The antibody Fv covered a surface of protein ApaG from Shewanella pealeana made largely of β-strands, together with parts of two loops. This surface offered nonpolar side chains, hydroxyl groups, several charges and stretches of accessible backbone. All structures and binding outcomes described here were computed, not measured.

Target sequence: MNQLAASVSVDVQTAYIETQSSPDEDKYLFSYTITISNLSNEAITLKSRHWCITDADGRKSEVHGTGVVGETPTIKPNSSYEYTSGTVLETPLGVMEGSYTMVDSDGNEFEAPISAFRLSIPGLLH

Starting design: VH: QVQLVQSGAEVKKPGASVKVSCKASGYSLYFSNIHWVRQAPGQGLEWMGYIDYSNGNTKYHQNFKDRVTMTRDTSISTAYMELSRLRSDDTAVYYCARHFFADDAIIPAAYWGQGTTVTVSS VL: DIVMSQSPSSLSASVGDRVTITCKSSQSLDRDSNGNYYLAWYQQKPGKSPKLLIYWASTRESGVPDRFSGSGSGTDFTLTISSLQPEDFATYYCQQYDGYLTFGQGTKLEIK

Predicted complex (target, then binder):
């Protein structure tokens, strides 16, 4: 693991958005709020994201793109960046995971992993 | 269906401030940036900035950063744009527009407010 | 910042004509994971807010007639109206929307 990648903390909070979901049509809307914390002594810039989204039937979707929610933020030392986005699953349970491609103060790229997190309707047990 | 309803027309004197509201009707503004765009008489569209409705973070165009403040009140599904130290060339129609997020991607504005006419004259 | 340049700035045409409006960006636009450019086209009539016609360079918004189409790549993008109708006389704007918004200066489409 890159030394700088170990100094990037990615915290995720999720919610099921019942009022904008249609279970009868197999449409389950989830929010995720991500806080990216730079615990290092140098600025880092988010360049791109990669998501792998797996539903309860094992269907996988991959997403790549520049930035997040239209931004390529530079995160100062000991600071954080927070954003909220959403995804629609065809099942009431799924998993998201991925990585950010980051750029350090010298212009070198590195990957910051995003540990798998669950998207689940309330009350669903494993 | 989402509708964006803006506050009414305003007449202001130079040096004053104006605060325009943009209220979502029927749906929440989850996962949205609320953009503000103005159009002076006979001119094109000019982007002023946006507010991330979920967390309140803002991004302002350099031309407005010293005079504009964008806020929101999630309890009433409303975003606001306040422009201070008004001058005559701020006379324009001010629009709000919603960009929706999915999988960290942006879906551009199918939903625009009706516009708010601000007239700045002495 | 990316500058969007539209051509022509105004255009006279008759009902039934095929019209092409171009938009050039100062640098190559980014693409999403499916290769779609962050480029939109809007129609605006006097006294009205802009109406979204096309996004992702070529995807038609719901309710927009089939006579409107978008194409292009890199720096060069085109809006085509295949057979003008009386309601199509308006001003058209292209827009890049990768993060911040940049509009072209507009193209006024007038009846001949």
């Amino acid at each position: 693991m890159n030394q700088l990648a170990a100094s990037v903390s990615v915290d995720v909070q999720t919610a099921y958005i019942e009022t904008q979901s249609s279970p009868d049509e197999d449409k389950y809307l989830f929010s995720y709020t991500i806080t990216i914390s730079n615990l290092s002594n140098e600025a880092i810039t988010l360049k791109s994201r990669h998501w792998c989204i797996t539903d309860a039937d094992g269907r996988k979707s991959e997403v790549h793109g520049t930035g997040v929610v239209g931004e390529t933020p530079t995160i100062k030392p000991n600071s954080s960046y927070e954003y909220t986005s959403g995804t629609v699953l065809e099942t009431p349970l799924g998993v998201m995971e991925g990585s950010y491609t980051m750029v350090d103060s010298d212009g070198n790229e590195f990957e910051a992993p995003i540990s798998a997190f669950r998207l689940s309707i309330p009350g669903l047990l494993h | 269906q989402v509708q964006l309803v803006q506050s009414g027309a305003e007449v202001k004197k130079p040096g004053a401030s104006v605060k325009v509201s943009c209220k979502a009707s029927g749906y929440s503004l989850y996962f949205s940036n609320i953009h503000w765009v103005r159009q002076a008489p006979g001119q094109g569209l000019e982007w002023m900035g946006y507010i991330d409705y979920s967390n309140g973070n803002t991004k302002y165009h350099q031309n407005f950063k010293d005079r504009v403040t964008m806020t929101r009140d999630t309890s009433i599904s409303t975003a606001y744009m306040e422009l201070s130290r008004l001058r005559s060339d701020d006379t324009a129609v001010y629009y709000c527009a919603r960009h929706f997020f999915a999988d960290d991607a942006i879906i551009p504005a199918a939903y625009w407010g009706q516009g708010t006419t601000v007239t700045v004259s002495s | 910042d990316i500058v969007m340049s539209q051509s022509p700035s105004s255009l006279s045409a008759s009902v039934g004509d095929r019209v092409t409006i171009t938009c050039k960006s100062s640098q190559s636009l980014d693409r999403d994971s499916n290769g779609n450019y962050y480029l939109a086209w809007y129609q605006q009539k006097p006294g009205k807010s802009p109406k979204l016609l096309i996004y992702w360079a070529s995807t038609r918004e719901s309710g927009v007639p089939d006579r409107f189409s978008g194409s292009g790549s890199g720096t060069d993008f085109t809006l085509t109206i295949s057979s003008l109708q009386p309601e199509d006389f308006a001003t058209y704007y292209c827009q890049q929307y990768d993060g911040y918004l940049t509009f072209g200066q507009g193209t006024k489409l007038e009846i001949k």

Numbering runs sequentially along each chain rather than by an antibody scheme. Binder residues are marked heavy or light, and unmarked residues belong to the target. Each trial was built on the best design so far, called the reference, and compared with it.

## Trial 1

Heavy F101Y was combined with light D98T/G99Y. Heavy F101 had rested on target V69 and S85, while light D98 grazed G70 and light G99 shared a backbone hydrogen bond with it. The combination was predicted to be neutral and was not kept. The variant could not be placed reliably on the target, so its contacts were unknown.

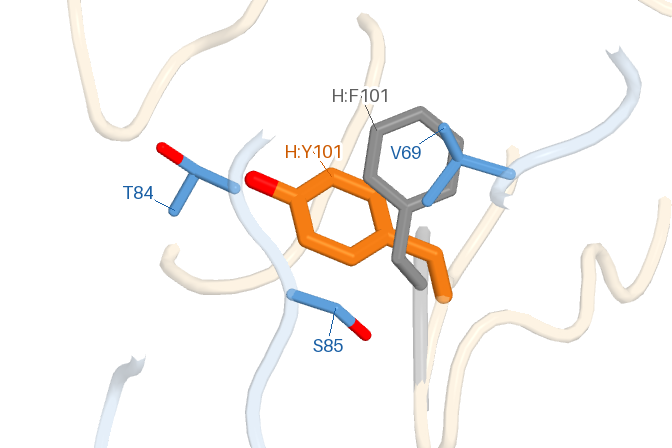
Heavy F101Y is shown near V69, T84 and S85, with the old side chain gray, the new one orange and target residues blue. The close-ups each come from a single predicted structure, whose polar contacts are dashed; the discussion ignores those that don't recur across predictions.

## Trial 2

Heavy F31T/A102Y/D104W altered two loops. Heavy F31 had lain against L29, S31 and T84 through G86, and heavy A102 had brushed S85 and G86. Heavy D104 had hydrogen-bonded to Y32, W51, Y83 and S85. Predicted affinity decreased, and no dependable binding geometry emerged. Tryptophan probably could not replace a small carboxylate among so many hydrogen-bond donors, although the other edits may have contributed.

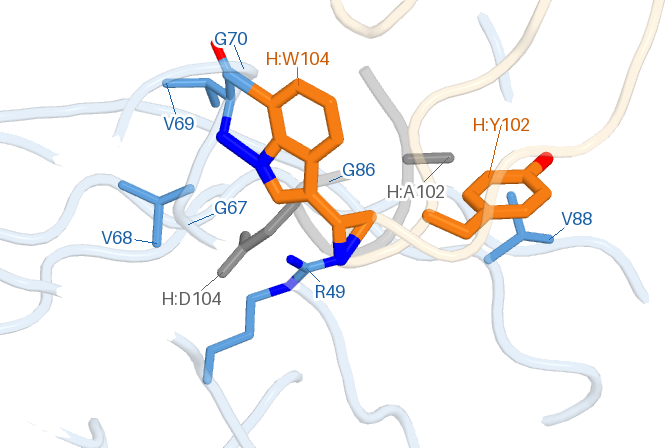
Heavy D104W/A102Y is shown with R49, G67 through G70, G86 and V88.

## Trial 3

Heavy Y30I/F31I replaced two aromatic residues in CDR-H1, the first contacting I17 and the second L29, S31 and T84 through G86. The pair was expected to enhance affinity greatly and gave the new reference. Heavy I30 only skimmed I17, heavy I31 retained all the old contacts except T84, and heavy S54 gained a hydrogen bond to T84. Smaller aliphatic side chains may have let the loop settle better against the strands, but neither edit could be credited alone.

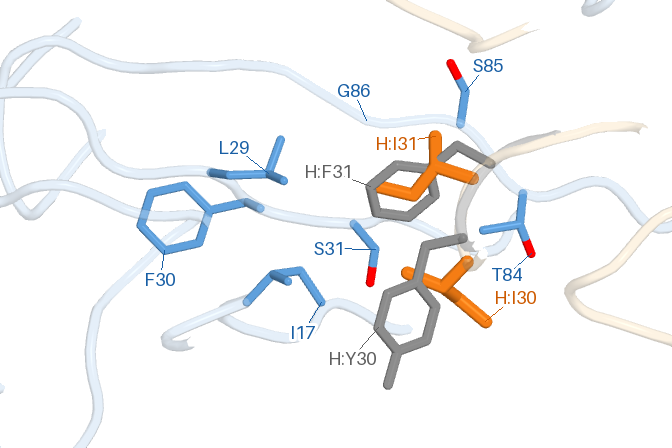
Heavy Y30I/F31I is shown with I17, L29, S31 and T84 through G86.

## Trial 4

Heavy F101L removed the CDR-H3 ring that lay on V69 and S85. Predicted affinity was essentially unchanged, and the reference stood. Leucine reached both residues and added a backbone hydrogen bond with G86, while contacts elsewhere were both gained and lost. An aromatic ring therefore seemed unnecessary here.

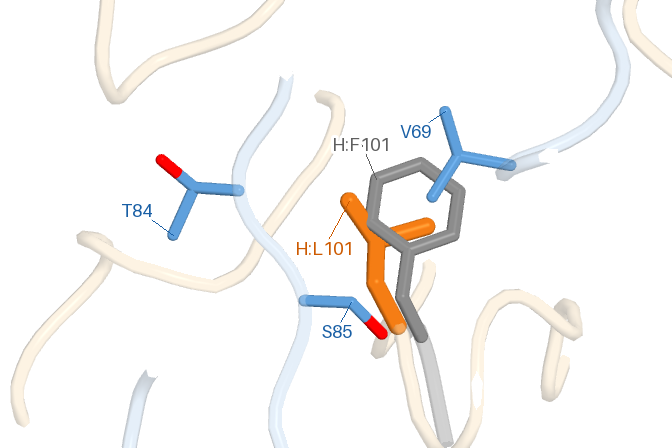
Heavy F101L is shown beside V69, T84 and S85.

## Trial 5

Heavy D103H/A105D was paired with light R31S. Heavy D103 had touched V63 and hydrogen-bonded to R49, G86 and T87; heavy A105 had grazed R49; and the light R31 backbone had bonded to T66. The set was computed to be neutral and was left behind. Histidine preserved the aspartate's bonds and reached I53, and heavy D105 formed a salt bridge with R49. Light S31 had no stable contact, however, and heavy I106 left V69 and G70, so gains and losses may have cancelled.

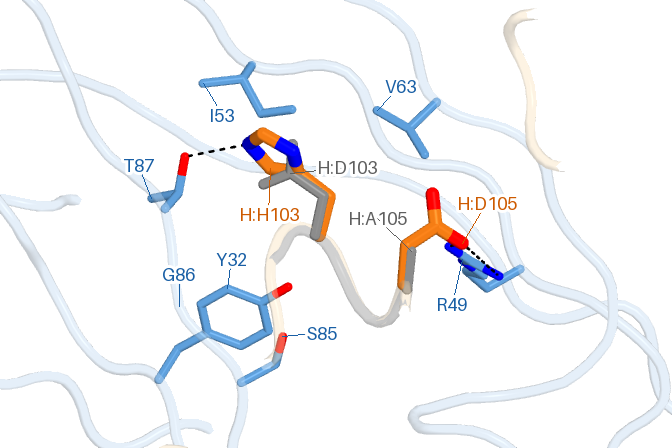
Heavy D103H/A105D is shown with R49, I53, V63, G86 and T87.

## Trial 6

Heavy I30Y/D104L and light R31N changed, respectively, a residue skimming I17, the aspartate bonded to Y32, W51, Y83 and S85, and a residue whose backbone bonded to T66. Predicted affinity decreased sharply. The complex could not be modelled with confidence. Leucine has no side-chain hydrogen-bond acceptor, making loss of the aspartate a likely cause, though this was not isolated.

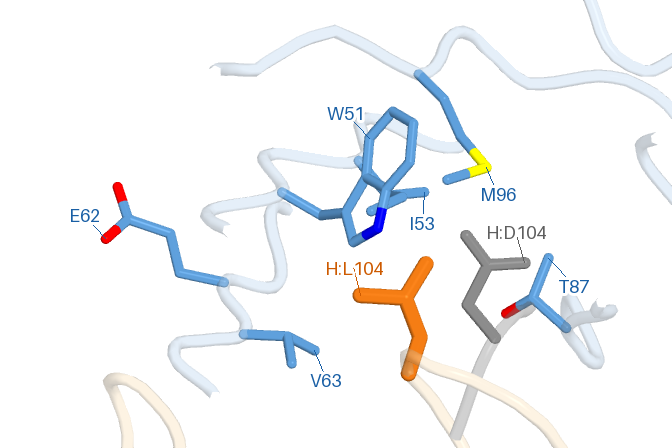
Heavy D104L is shown with W51, I53, E62, V63, T87 and M96, with the old binder superimposed on the new pose.

## Trial 7

Heavy I31N/F101H was joined by light S33F. Heavy I31 had contacted L29, S31, S85 and G86, heavy F101 had lain on V69 and S85, and light S33 had hydrogen-bonded to the H64 backbone. The edits were predicted to be deleterious. Heavy N31 lost L29 and G86, and light F33 leaned on H64 and G65 without the hydrogen bonds. Heavy H101 kept its packing and bonded to the T84 backbone. Removing nonpolar cover from L29 was one plausible cost among several.

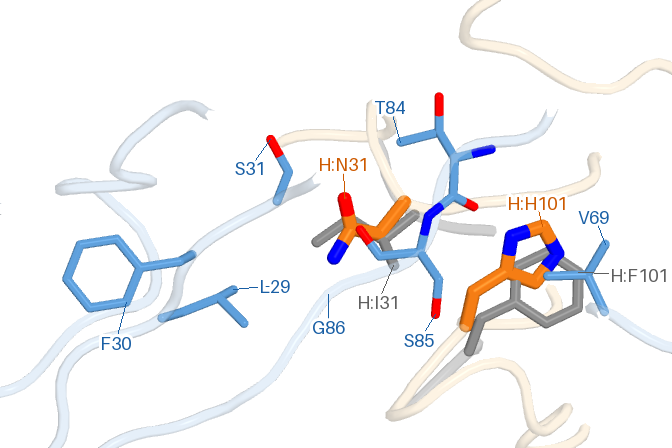
Heavy I31N/F101H is shown with L29, S31, V69 and T84 through G86.

## Trial 8

Heavy S28Y enlarged a CDR-H1 residue whose backbone bonded to Q20. The edit was computed to be probably unfavorable. Tyrosine kept that bond and reached T19, but heavy I31 lost G86 and heavy S54 lost its hold on T84. The bulky ring may have shifted the binder away from that strand.

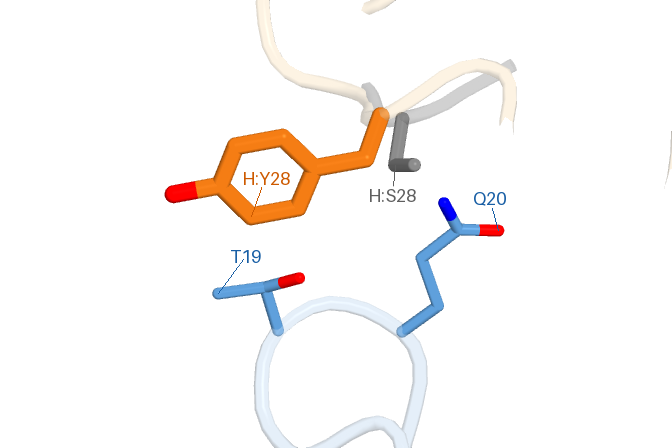
Heavy S28Y is shown next to T19 and Q20.

## Trial 9

Heavy N33R lengthened a CDR-H1 residue that had made no consistent contact with the target. Predicted affinity increased, and the edit was carried forward. Arginine donated a hydrogen bond to the V69 backbone, apparently spanning a gap too wide for asparagine. Its positive charge may also have suited the nearby E71, although no salt bridge to the arginine was seen.

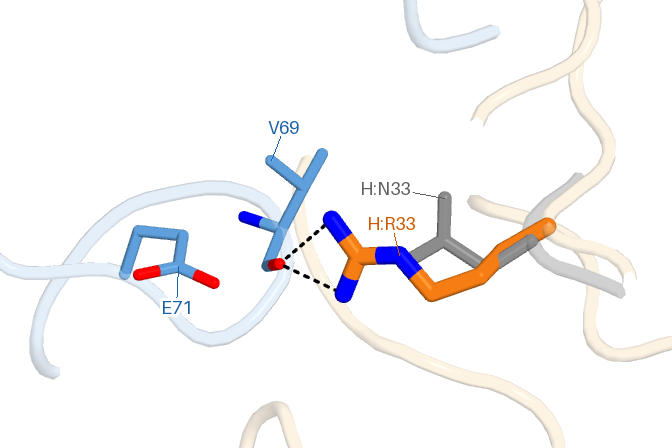
Heavy N33R is shown with V69 and E71.

## Trial 10

Heavy I31L changed the branching of the side chain lying on L29, S31, S85 and G86. The edit was predicted to be neutral, so isoleucine stayed. Leucine met the same residues, suggesting that size and nonpolar character mattered more than exact shape.

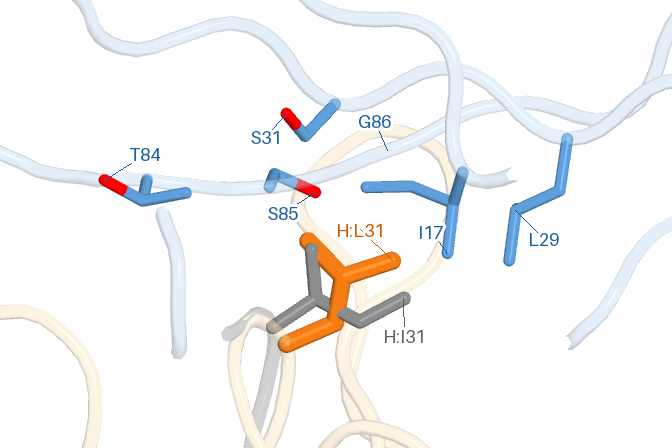
Heavy I31L is shown among I17, L29, S31 and T84 through G86.

## Trial 11

Heavy S54H/D103N altered the CDR-H2 serine resting on T84 and the CDR-H3 aspartate engaging R49, V63, G86 and T87. Affinity was expected to remain about the same, and neither edit was retained. Histidine bonded to T84 and reached T33, while asparagine preserved the aspartate's contacts and added a backbone bond to S85. The charge at heavy position 103 seemed dispensable, perhaps because much of its bonding ran through the backbone.

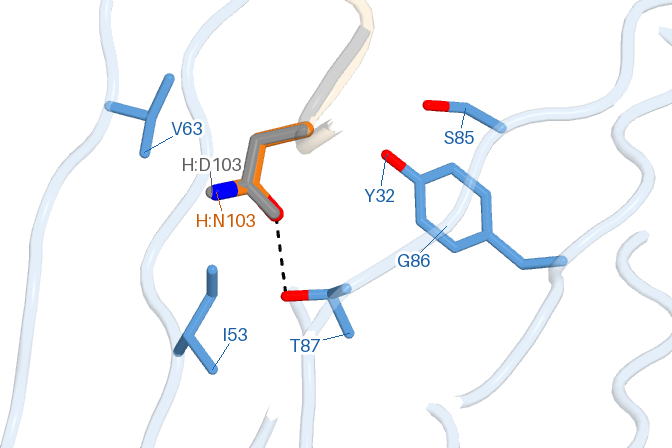
Heavy D103N is shown with Y32, I53, V63 and S85 through T87.

## Trial 12

Heavy I31F accompanied light R31Y/D32S in CDR-L1. Heavy I31 had covered L29, S31, S85 and G86; light R31 had lain against T66 and bonded to it through the backbone; and light D32 had brushed H64 through T66. The combination was predicted to be strongly deleterious, and it yielded no trustworthy structure. As in trial 3, phenylalanine appeared in the poorer design, consistent with excess bulk at heavy position 31, but the light edits could also have been responsible.

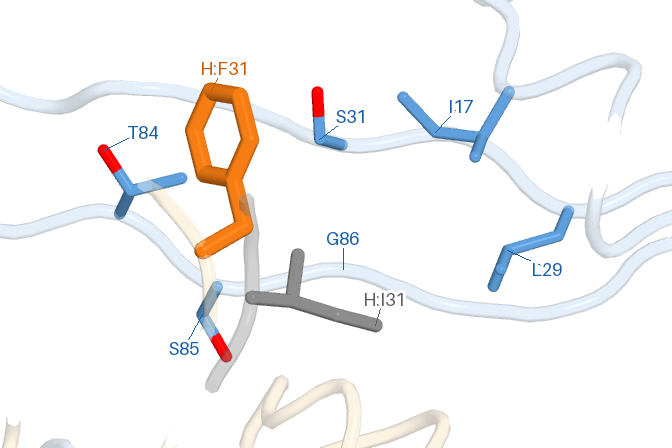
Heavy I31F is shown with I17, L29, S31 and T84 through G86.

## Trial 13

Heavy A102I/A105D and light D32T changed residues with only marginal contacts, respectively to S85 and G86, to R49, and to H64 through T66. The set was computed to be favorable, and all three edits entered the reference. Heavy I102 pressed on G86, whereas heavy D105 only grazed R49, without the salt bridge of trial 5. Light T32 and light N34 gained backbone bonds with T66 and H64, respectively, and light S33 bonded to R49, although heavy I31 lost G86. Better filling beside the glycine and closer backbone pairing may both have helped, but their shares could not be separated.

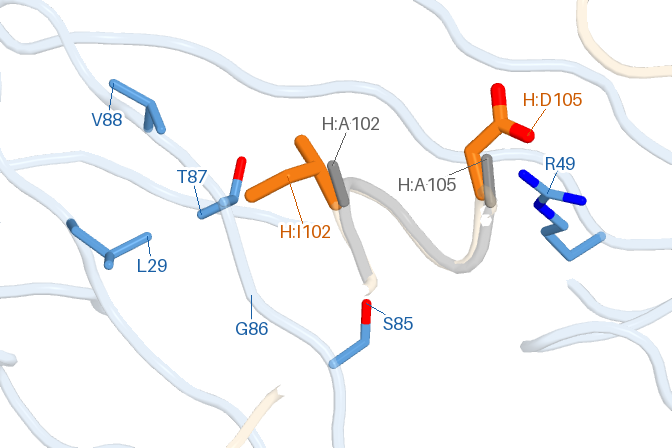
Heavy A102I/A105D is shown with L29, R49 and S85 through V88.

## Trial 14

Light N34L replaced an asparagine that bonded to the H64 backbone through both its main chain and its side chain. Predicted affinity changed little, and the reference was kept. Leucine lay against G65 and T66 instead, light S33 lost its bond to R49, and like charges approached each other elsewhere. The new packing may have offset these polar costs.

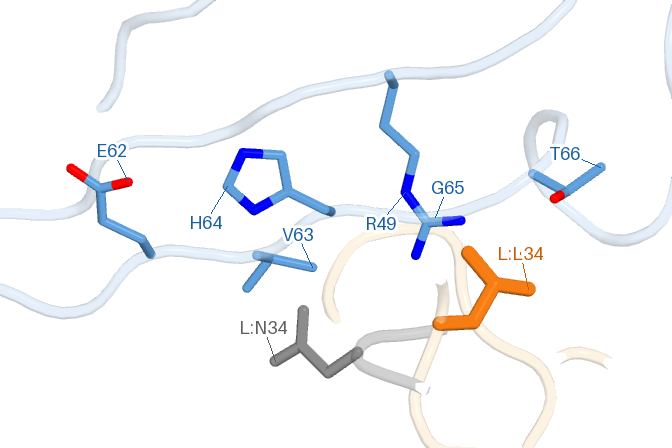
Light N34L is shown with R49 and E62 through T66.

## Trial 15

Heavy I30H placed a polar ring where isoleucine now rested on I17. The edit was computed to be neutral and was not adopted. Histidine kept that contact and bonded to target S31, but heavy D104 lost a hydrogen bond to S85 and heavy S54 left T84. The exchange appeared roughly even.

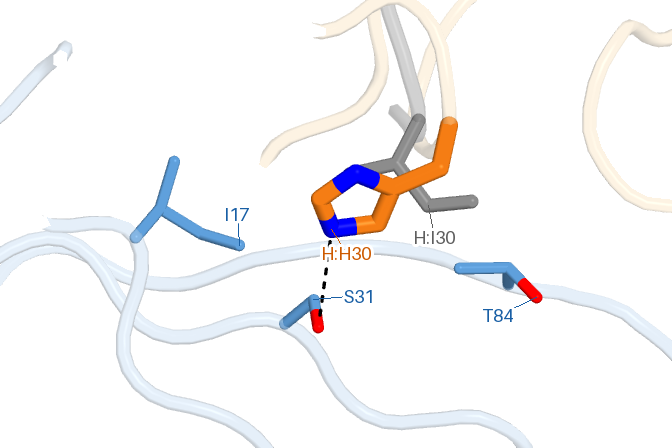
Heavy I30H is shown beside I17, S31 and T84.

## Trial 16

Heavy G26L/Y27N changed a glycine that skimmed T19 and a tyrosine that leaned on Q20. The pair was expected to leave affinity about where it was and was set aside. Heavy L26 found no lasting contact, while heavy N27 touched and hydrogen-bonded to T19. Heavy S28 lost its bond to Q20, and heavy I102 left G86. This edge of the interface seemed to accept alternative contacts.

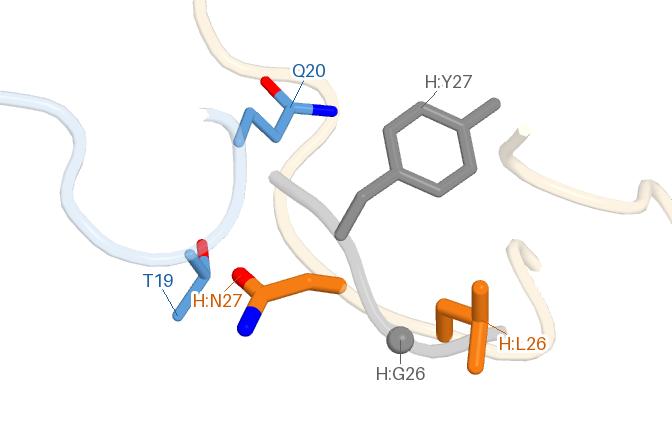
Heavy G26L/Y27N is shown with T19 and Q20.

## Trial 17

Light N34F put an aromatic ring in place of the asparagine bonded to the H64 backbone. Predicted affinity held steady, leaving the reference unchanged. Phenylalanine made only glancing contact with E62 through H64, but light S33 took over the bonds to H64, which may have compensated.

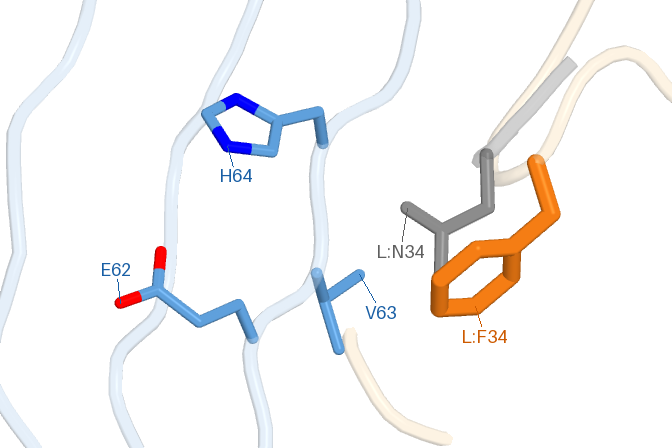
Light N34F is shown alongside E62, V63 and H64.

## Trial 18

Light S33G removed the hydroxyl that bonded to R49. The edit was predicted to be neutral and was not kept. Glycine had no persistent contact, and light N34 lost its bonds to H64. Light R31 gained backbone bonds to T66 and light T32 met G65, suggesting that the loop could redistribute its contacts.

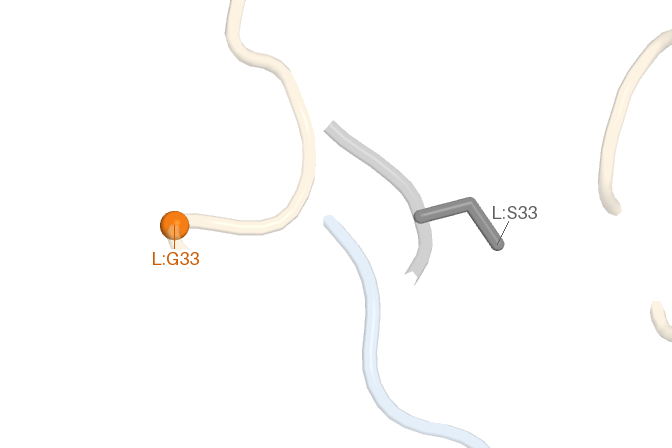
Light S33G is shown with the old binder superimposed on the new pose and no target residue near enough to draw.

## The resulting design and what the predictions favored

The best design was that of trial 13, carrying heavy Y30I/F31I/N33R/A102I/A105D and light D32T. Its predicted affinity was far higher than that of the starting design, and its interface was modelled with confidence.

Final design: VH: QVQLVQSGAEVKKPGASVKVSCKASGYSLIISRIHWVRQAPGQGLEWMGYIDYSNGNTKYHQNFKDRVTMTRDTSISTAYMELSRLRSDDTAVYYCARHFFIDDDIIPAAYWGQGTTVTVSS VL: DIVMSQSPSSLSASVGDRVTITCKSSQSLDRTSNGNYYLAWYQQKPGKSPKLLIYWASTRESGVPDRFSGSGSGTDFTLTISSLQPEDFATYYCQQYDGYLTFGQGTKLEIK

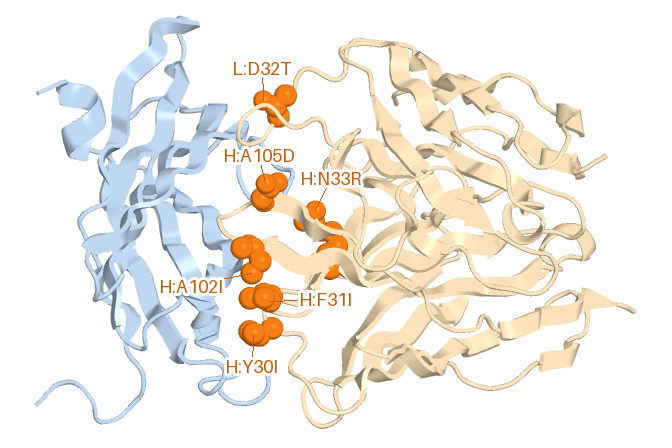
The whole final complex is shown with the target pale blue, the binder pale orange and side chains that differ from the start as orange spheres.

The predictions favored an interface centered on CDR-H3. Heavy D104 placed a small hydrogen-bond acceptor among Y32, W51, Y83 and S85. Around it, nonpolar heavy F101, I102 and I106 covered V69, G70, S85 and G86, with leucine also serving at heavy position 101. Heavy position 103 bonded to R49, G86 and T87 whether it held aspartate, asparagine or histidine.

In CDR-H1, the preference was for isoleucine or leucine at heavy position 31, against L29, and for an arginine at heavy position 33 long enough to reach the V69 backbone. Isoleucine and histidine served about equally at heavy position 30. CDR-L1 bonded mainly to the target backbone at H64 and T66, and tolerated varied side chains at light position 34.

The predictions argued against hydrophobic replacements for heavy D104 and against aromatic or polar residues at heavy position 31, although both warnings rested on combined edits. Tyrosine at heavy position 28 was probably also best avoided. An added hydrogen bond or salt bridge often brought no predicted benefit when other contacts were lost alongside it.